Student: The target is a bacteriocin immunity protein from Lactobacillaceae, with this sequence: MTDTMDQLEKAKSLIKDLYNSANDNRLKKPLLKAYKRLEEGADVSDLTARAASAMNYLRITYKLTFTPQQEKSWRELRDMGSAAIMYHDPKNNLLDLSEM

The starting design is a 94-residue minibinder: SDKKAEELLSRFFAETFQNMAMLYEYIKEKKDYEKARKLVEENREGIKEGLEELEKKLEERGYKVDESVMKALAEKLEKMSKYLLEIIEKLESQ

Modelled complex:
Amino acid sequence: MTDTMDQLEKAKSLIKDLYNSANDNRLKKPLLKAYKRLEEGADVSDLTARAASAMNYLRITYKLTFTPQQEKSWRELRDMGSAAIMYHDPKNNLLDLSEM
Amino acid sequence: SDKKAEELLSRFFAETFQNMAMLYEYIKEKKDYEKARKLVEENREGIKEGLEELEKKLEERGYKVDESVMKALAEKLEKMSKYLLEIIEKLESQ
Repeated sequence: MTDTMDQLEKAKSLIKDLYNSANDNRLKKPLLKAYKRLEEGADVSDLTARAASAMNYLRITYKLTFTPQQEKSWRELRDMGSAAIMYHDPKNNLLDLSEM
Repeated sequence: SDKKAEELLSRFFAETFQNMAMLYEYIKEKKDYEKARKLVEENREGIKEGLEELEKKLEERGYKVDESVMKALAEKLEKMSKYLLEIIEKLESQ
């Protein structure tokens, strides 16, 4: 059984790996934001989902290519994330319409 | 104030696009087409609920809601959802 601390450290490690391997500075901003939010105690499932979604959006929008190692780290981060945030409900994404 | 309404609409589209982009990756990587179809259908329901919430928030903030713009947005998103279903069907048949 994996405890909450293990999941937090795993998420931070994956985000750090992706940040350090980023070949485009636009990938770094959402990763840094997610890392800081996790250190502030934000939900791991929530932030991993949002970071994975943002990275995928950016690679598609700017036609960025992930290396095999980046792809592996991204998939691990994605698999930790909330499915509702990633796939189902637009209002659960990083841009909460109620806050503007 | 119409500029703020356009910004909120653009954000909703961008967030929905993020969901669909993640669904696309799921479809191609997992190859579980029954689950993929279910996820796309759940996304379609989320879009309907999200559009209702968006309209409500715009009205609460005093913006005039142009029904033709909302309808065009809904139709565009529905078309994108149908495209995902077509991709699933095509890959499943291979």

How does it sit on the target?

Tutor: All structures and binding effects here are computed from modelled interfaces, not measured. The binder's first helix makes most of the contacts. Its M22 nestles among target A52, S53, N56, W74, R78, M86 and Y87, and binder L23, Y26 and L39 gather around that same Y87. Binder F17 and Q18 lie against target Y57, while E25 and E29 form salt bridges with target arginines. This design is our first reference.

Student: In the first round, does A21Y+L23M improve affinity?

Tutor: No, predicted affinity drops sharply. In the reference, binder A21 hydrogen-bonds through its backbone to target N56, and L23 rests on target Y87. The variant cannot be placed reliably, so its contacts are unknown. A tyrosine may crowd the tight approach to N56, but either edit could be responsible.

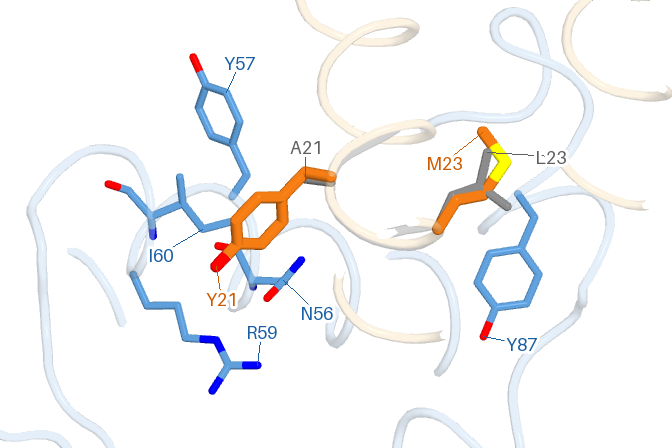
A21Y+L23M is overlaid on the reference pose near target N56, I60 and Y87, with old side chains gray, new ones orange and target residues blue. The close-ups each come from a single predicted structure, whose polar contacts are dashed; the text counts only contacts that most of the models share.

Student: How does A21H+E29Q stack up against the reference?

Tutor: Behind it in predicted binding. The histidine hydrogen-bonds to target N56 and touches I60. Binder E29, however, trades salt bridges with target R75 and R78 for a neutral hydrogen bond to R78, and binder E25 loses its bridge to R59. The lost charge pairing plausibly outweighs the new contact.

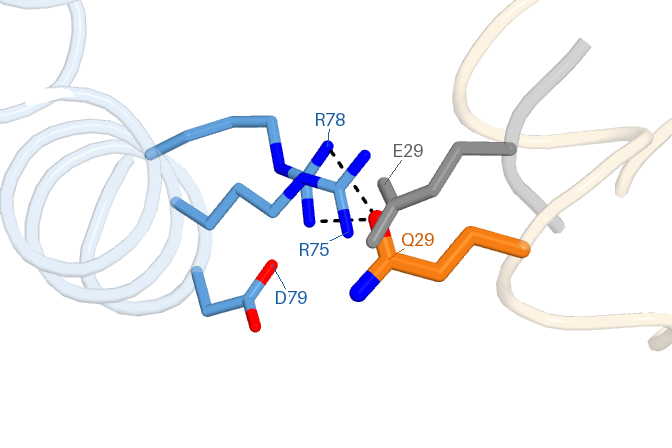
E29Q is shown beside target R75, R78 and D79.

Student: True or false: E15R+A21S weakens binding.

Tutor: True, it is predicted to weaken. Binder E15 lay against target N93; the arginine keeps that contact and adds Y57 and hydrogen bonds to N92. The serine bonds to target N56. But the binder shifts, and its F17 leaves target Y57 while N19 leaves Y87, so the new bonds may come at the expense of packing.

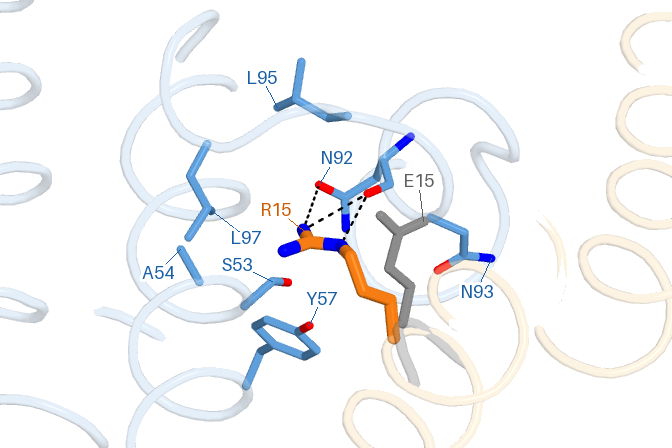
E15R appears in the variant's pose near target Y57, N92 and N93.

Student: Does T16L+R61M raise affinity?

Tutor: No, computed affinity falls steeply. Binder T16 only grazed target P90, and R61, on the second helix, leaned on target M100. Both become hydrophobic, but with no trustworthy pose, the contacts cannot explain the loss.

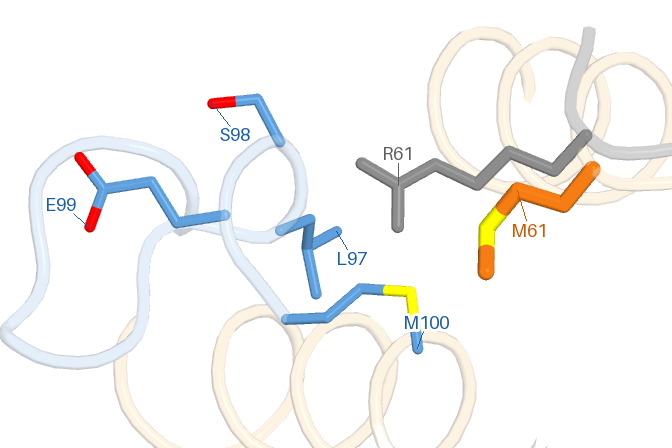
R61M is overlaid on the reference pose near target L97, E99 and M100.

Student: Where does E15V+M22I stand against the reference?

Tutor: Far behind in the prediction, with no dependable pose. Binder E15 touched target N93, and M22 reached in among target W74, M86 and Y87. Methionine is long and flexible, whereas isoleucine branches near the backbone and may fit that hollow poorly. Valine, a weaker helix former, could also contribute.

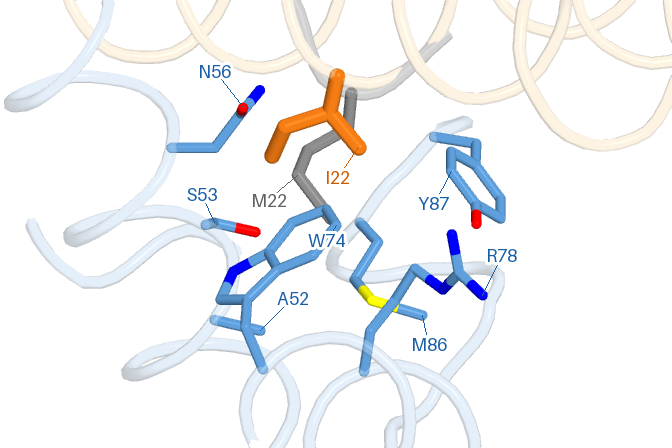
M22I is overlaid on the reference pose among target N56, W74, M86 and Y87.

Student: True or false: A14K+N19K makes a weaker binder.

Tutor: False, it is predicted to bind more strongly, and it becomes the reference. Binder A14 had no lasting contact, while K14 reaches target Y57. Binder N19 hydrogen-bonded to the backbone of target I85 and M86; K19 instead lies along M86 and Y87 and bonds to the backbone of D89. Lysine's long carbon stem and charged tip seem suited to that combination. The pose also shifts, bringing binder F17 onto target I60, and neither edit can take the credit alone.

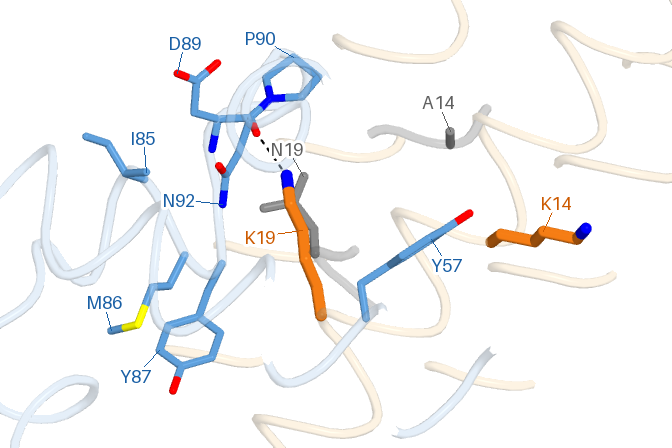
A14K+N19K is shown with target Y57, M86, Y87 and D89.

Student: Does M22R+E29R improve affinity?

Tutor: No, expected affinity plunges, and no reliable pose emerges. The first arginine would put a charge into binder M22's largely hydrophobic hollow, beside target R78. The second replaces the acid paired with target R75 and R78. Repulsion is a reasonable suspect at both sites.

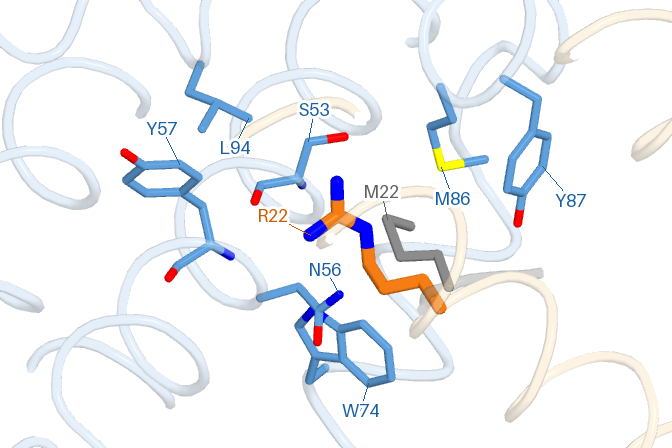
M22R is overlaid on the reference pose near target W74, M86 and Y87.

Student: How does R11E+G50Y compare with the reference?

Tutor: It trails in predicted binding. Binder R11 just brushed target L97 and S98, and the glutamate holds no steady contact. Binder G50 skimmed target P90, which the tyrosine now presses against. The target's tail is acidic, so the charge reversal may be unwelcome, though the contacts offer little explanation.

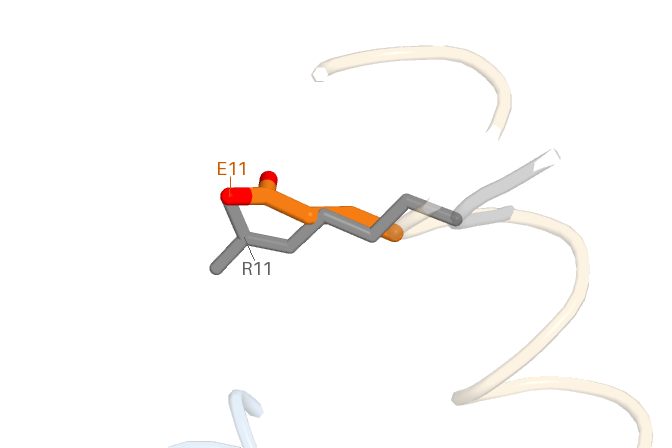
R11E appears in the variant's pose, with no target residue near enough to draw.

Student: True or false: Q18M+D66P weakens binding.

Tutor: False, modelled binding becomes much stronger, and both edits join the reference. Binder Q18 touched target S53 and Y57 and hydrogen-bonded to N56. Methionine gives up those bonds, keeps S53 and Y57, and adds L94 and L95. Binder E15 also gains a hydrogen bond to the backbone of target L94, and F17 returns to Y57. A flexible nonpolar chain plausibly suits this patch of tyrosine and leucines. Binder position 66 sits in a loop with no steady target contact before or after, although proline might help by stiffening it.

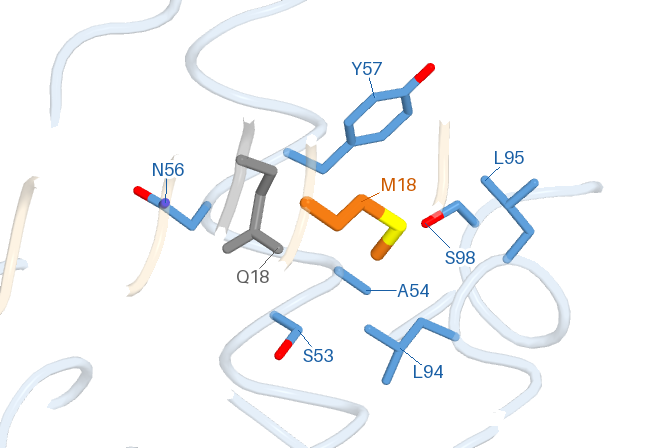
Q18M is shown among target S53, Y57, L94 and L95.

Student: Does L23M+E52K increase affinity?

Tutor: No, predicted affinity drops a long way. Binder position 23 touches target Y87 as either residue, and position 52 stays out of the interface. Despite some new contacts elsewhere, binder E15 loses its bond to target L94, and E42 its bond to H88. Leucine's shape may seat Y87 better, but the charge change could matter too.

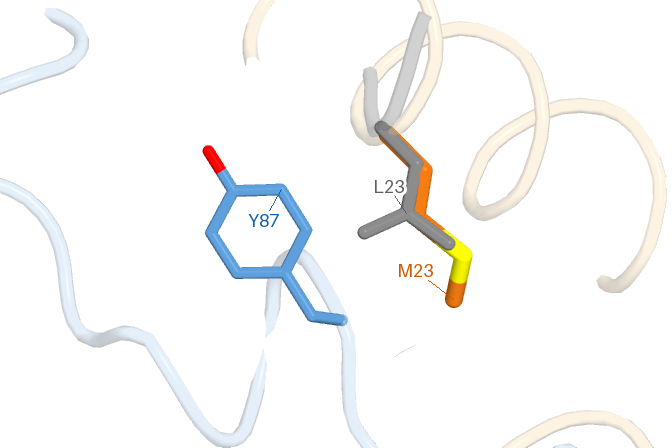
L23M is shown against target Y87.

Student: How does E15R+A72M measure up?

Tutor: Far behind the reference, by prediction. The arginine still touches target N93 and L95, but exchanges E15's bond to the L94 backbone for bonds to the backbone of N92, L95 and D96. Meanwhile binder Y26 comes off target Y87. Position 72, on the binder's third helix, makes no lasting contact either way. Extra hydrogen bonds need not mean a better interface.

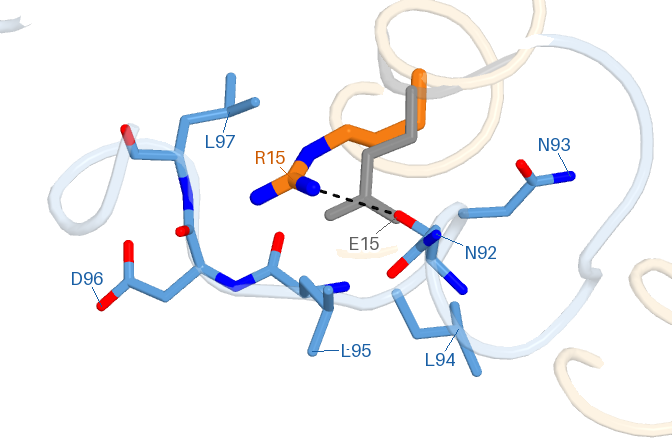
E15R is shown along target N92 through L97.

Student: True or false: E15R+L23M makes a weaker binder.

Tutor: True, much weaker in the model. Binder R15 bonds to the backbone of target N93 and D96 in place of L94. Binder M23 stays on target Y87, but K30 loses its salt bridge to target D79. Both edits have appeared in other losing pairs, and this round cannot separate them.

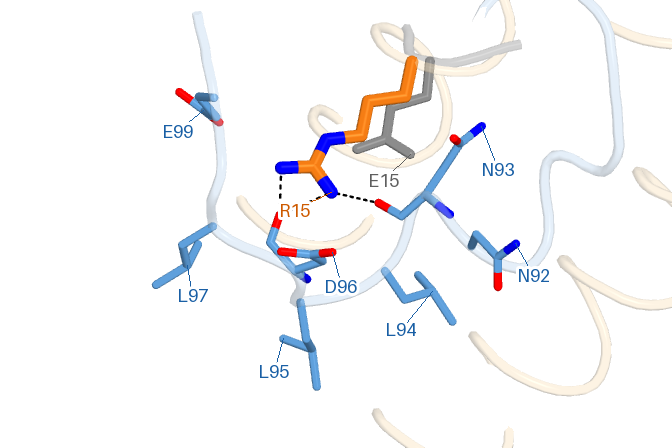
E15R is shown near target N93, L94 and D96.

Student: Does E15F+E42R improve affinity?

Tutor: No, computed affinity falls heavily. The phenylalanine abandons E15's contacts with target N93, L94 and L95 for Y57, while binder F17 loses both Y57 and I60, so the two rings may compete. On the second helix, E42 hydrogen-bonded to target H88, whereas the arginine merely touches A84.

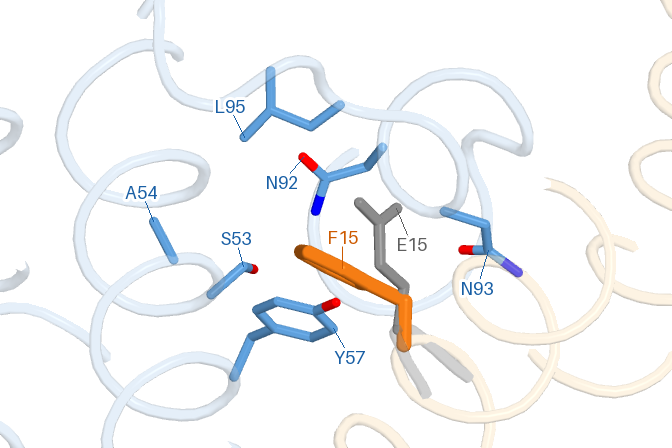
E15F appears in the variant's pose near target Y57, N93 and L95.

Student: How does A21G+K82Q fare against the reference?

Tutor: It is predicted to fall far behind. The glycine loses A21's backbone bond to target N56, the pose shifts, and binder F17 leaves target Y57 and I60. Binder position 82 has no steady contact in either form. Glycine's flexibility may loosen the main binding helix.

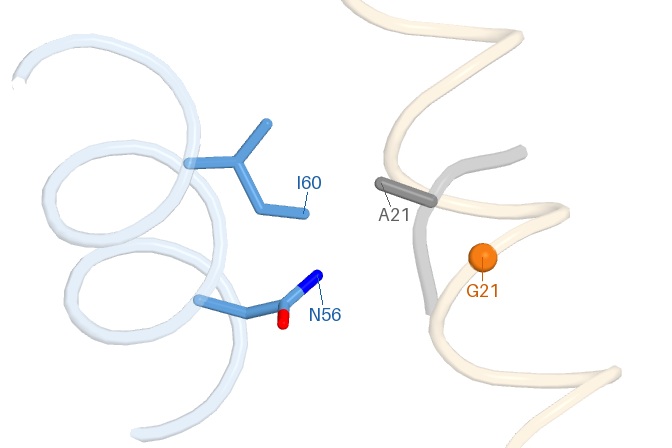
A21G is shown beside target N56 and I60.

Student: True or false: A21G+K79D weakens binding.

Tutor: True, predicted binding weakens greatly. This time binder G21 keeps the bond to target N56, so losing that bond cannot be the whole story for glycine. Binder position 79 stays clear of the target, and E15 loses its bond to target L94. These changes hardly explain so large a drop; reduced helix stability is one possibility.

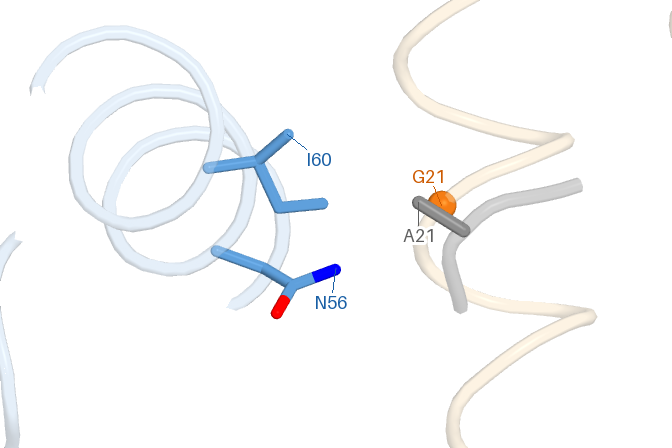
A21G is shown with target N56 and I60.

Student: Does L23M+K79D raise affinity?

Tutor: No, expected affinity drops steeply. Binder M23 touches target Y87 as leucine did, and position 79 remains uninvolved. Binder F12 and T16 pick up target N93, but E15's bond to L94 disappears again. Losing it repeatedly accompanies poor results, which is suggestive without proving cause.

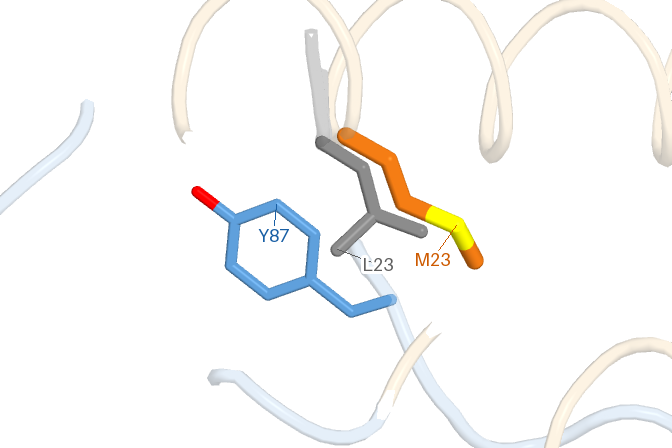
L23M is shown next to target Y87.

Student: How does E15R+A21G stack up?

Tutor: Far behind the reference in modelled binding. Of E15's target partners, the arginine retains only N93, and the glycine loses the bond to target N56. The binder shifts, pulling its F17 off target Y57 and I60 and its M18 off S53. The two edits may together unseat this stretch of helix.

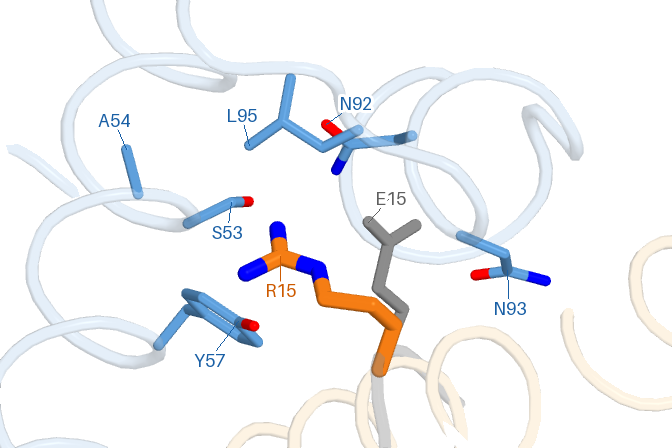
E15R appears in the variant's pose beside target Y57, N93 and L95.

Student: Which design comes out best overall?

Tutor: The one carrying A14K+Q18M+N19K+D66P, predicted to bind far better than the start, with a confidently modelled interface: SDKKAEELLSRFFKETFMKMAMLYEYIKEKKDYEKARKLVEENREGIKEGLEELEKKLEERGYKVPESVMKALAEKLEKMSKYLLEIIEKLESQ

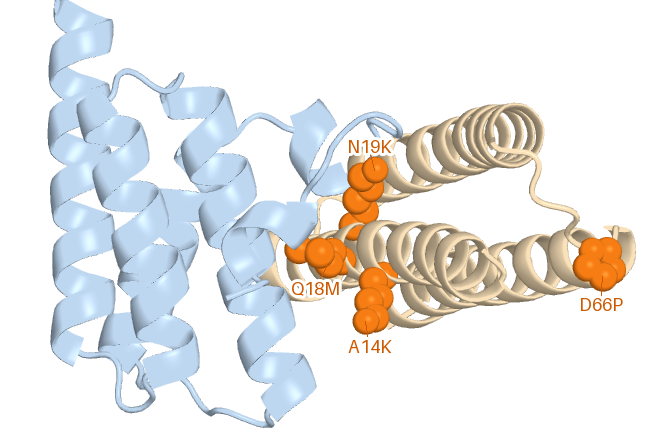
The whole final complex shows the target in pale blue and the binder in pale orange, with side chains changed from the start as orange spheres.

Student: What does this target want from a binder?

Tutor: The predictions favor a helix with a hydrophobic centre and polar edges. Binder M22 fills the hollow by target W74, M86 and Y87; flexible, nonpolar M18 spans target Y57, L94 and L95; and aromatic F17 covers target Y57 and I60. Binder L23, Y26 and L39 surround target Y87. Long lysines seem to suit positions 14 and 19, reaching target L95 and the D89 backbone respectively. At the edges, the predictions favor keeping the binder's glutamates: E15 for the target's L94 backbone, E25 for R59, E29 for R78 and E42 for H88. They also favor small, helix-forming alanine at 21.

Because the edits come in pairs, individual effects remain inferences. Still, the predictions argue against branching or charge at binder position 22, glycine or larger residues at 21, methionine at 23, and replacing the acids at 15, 29 and 42, even when the replacement makes more contacts.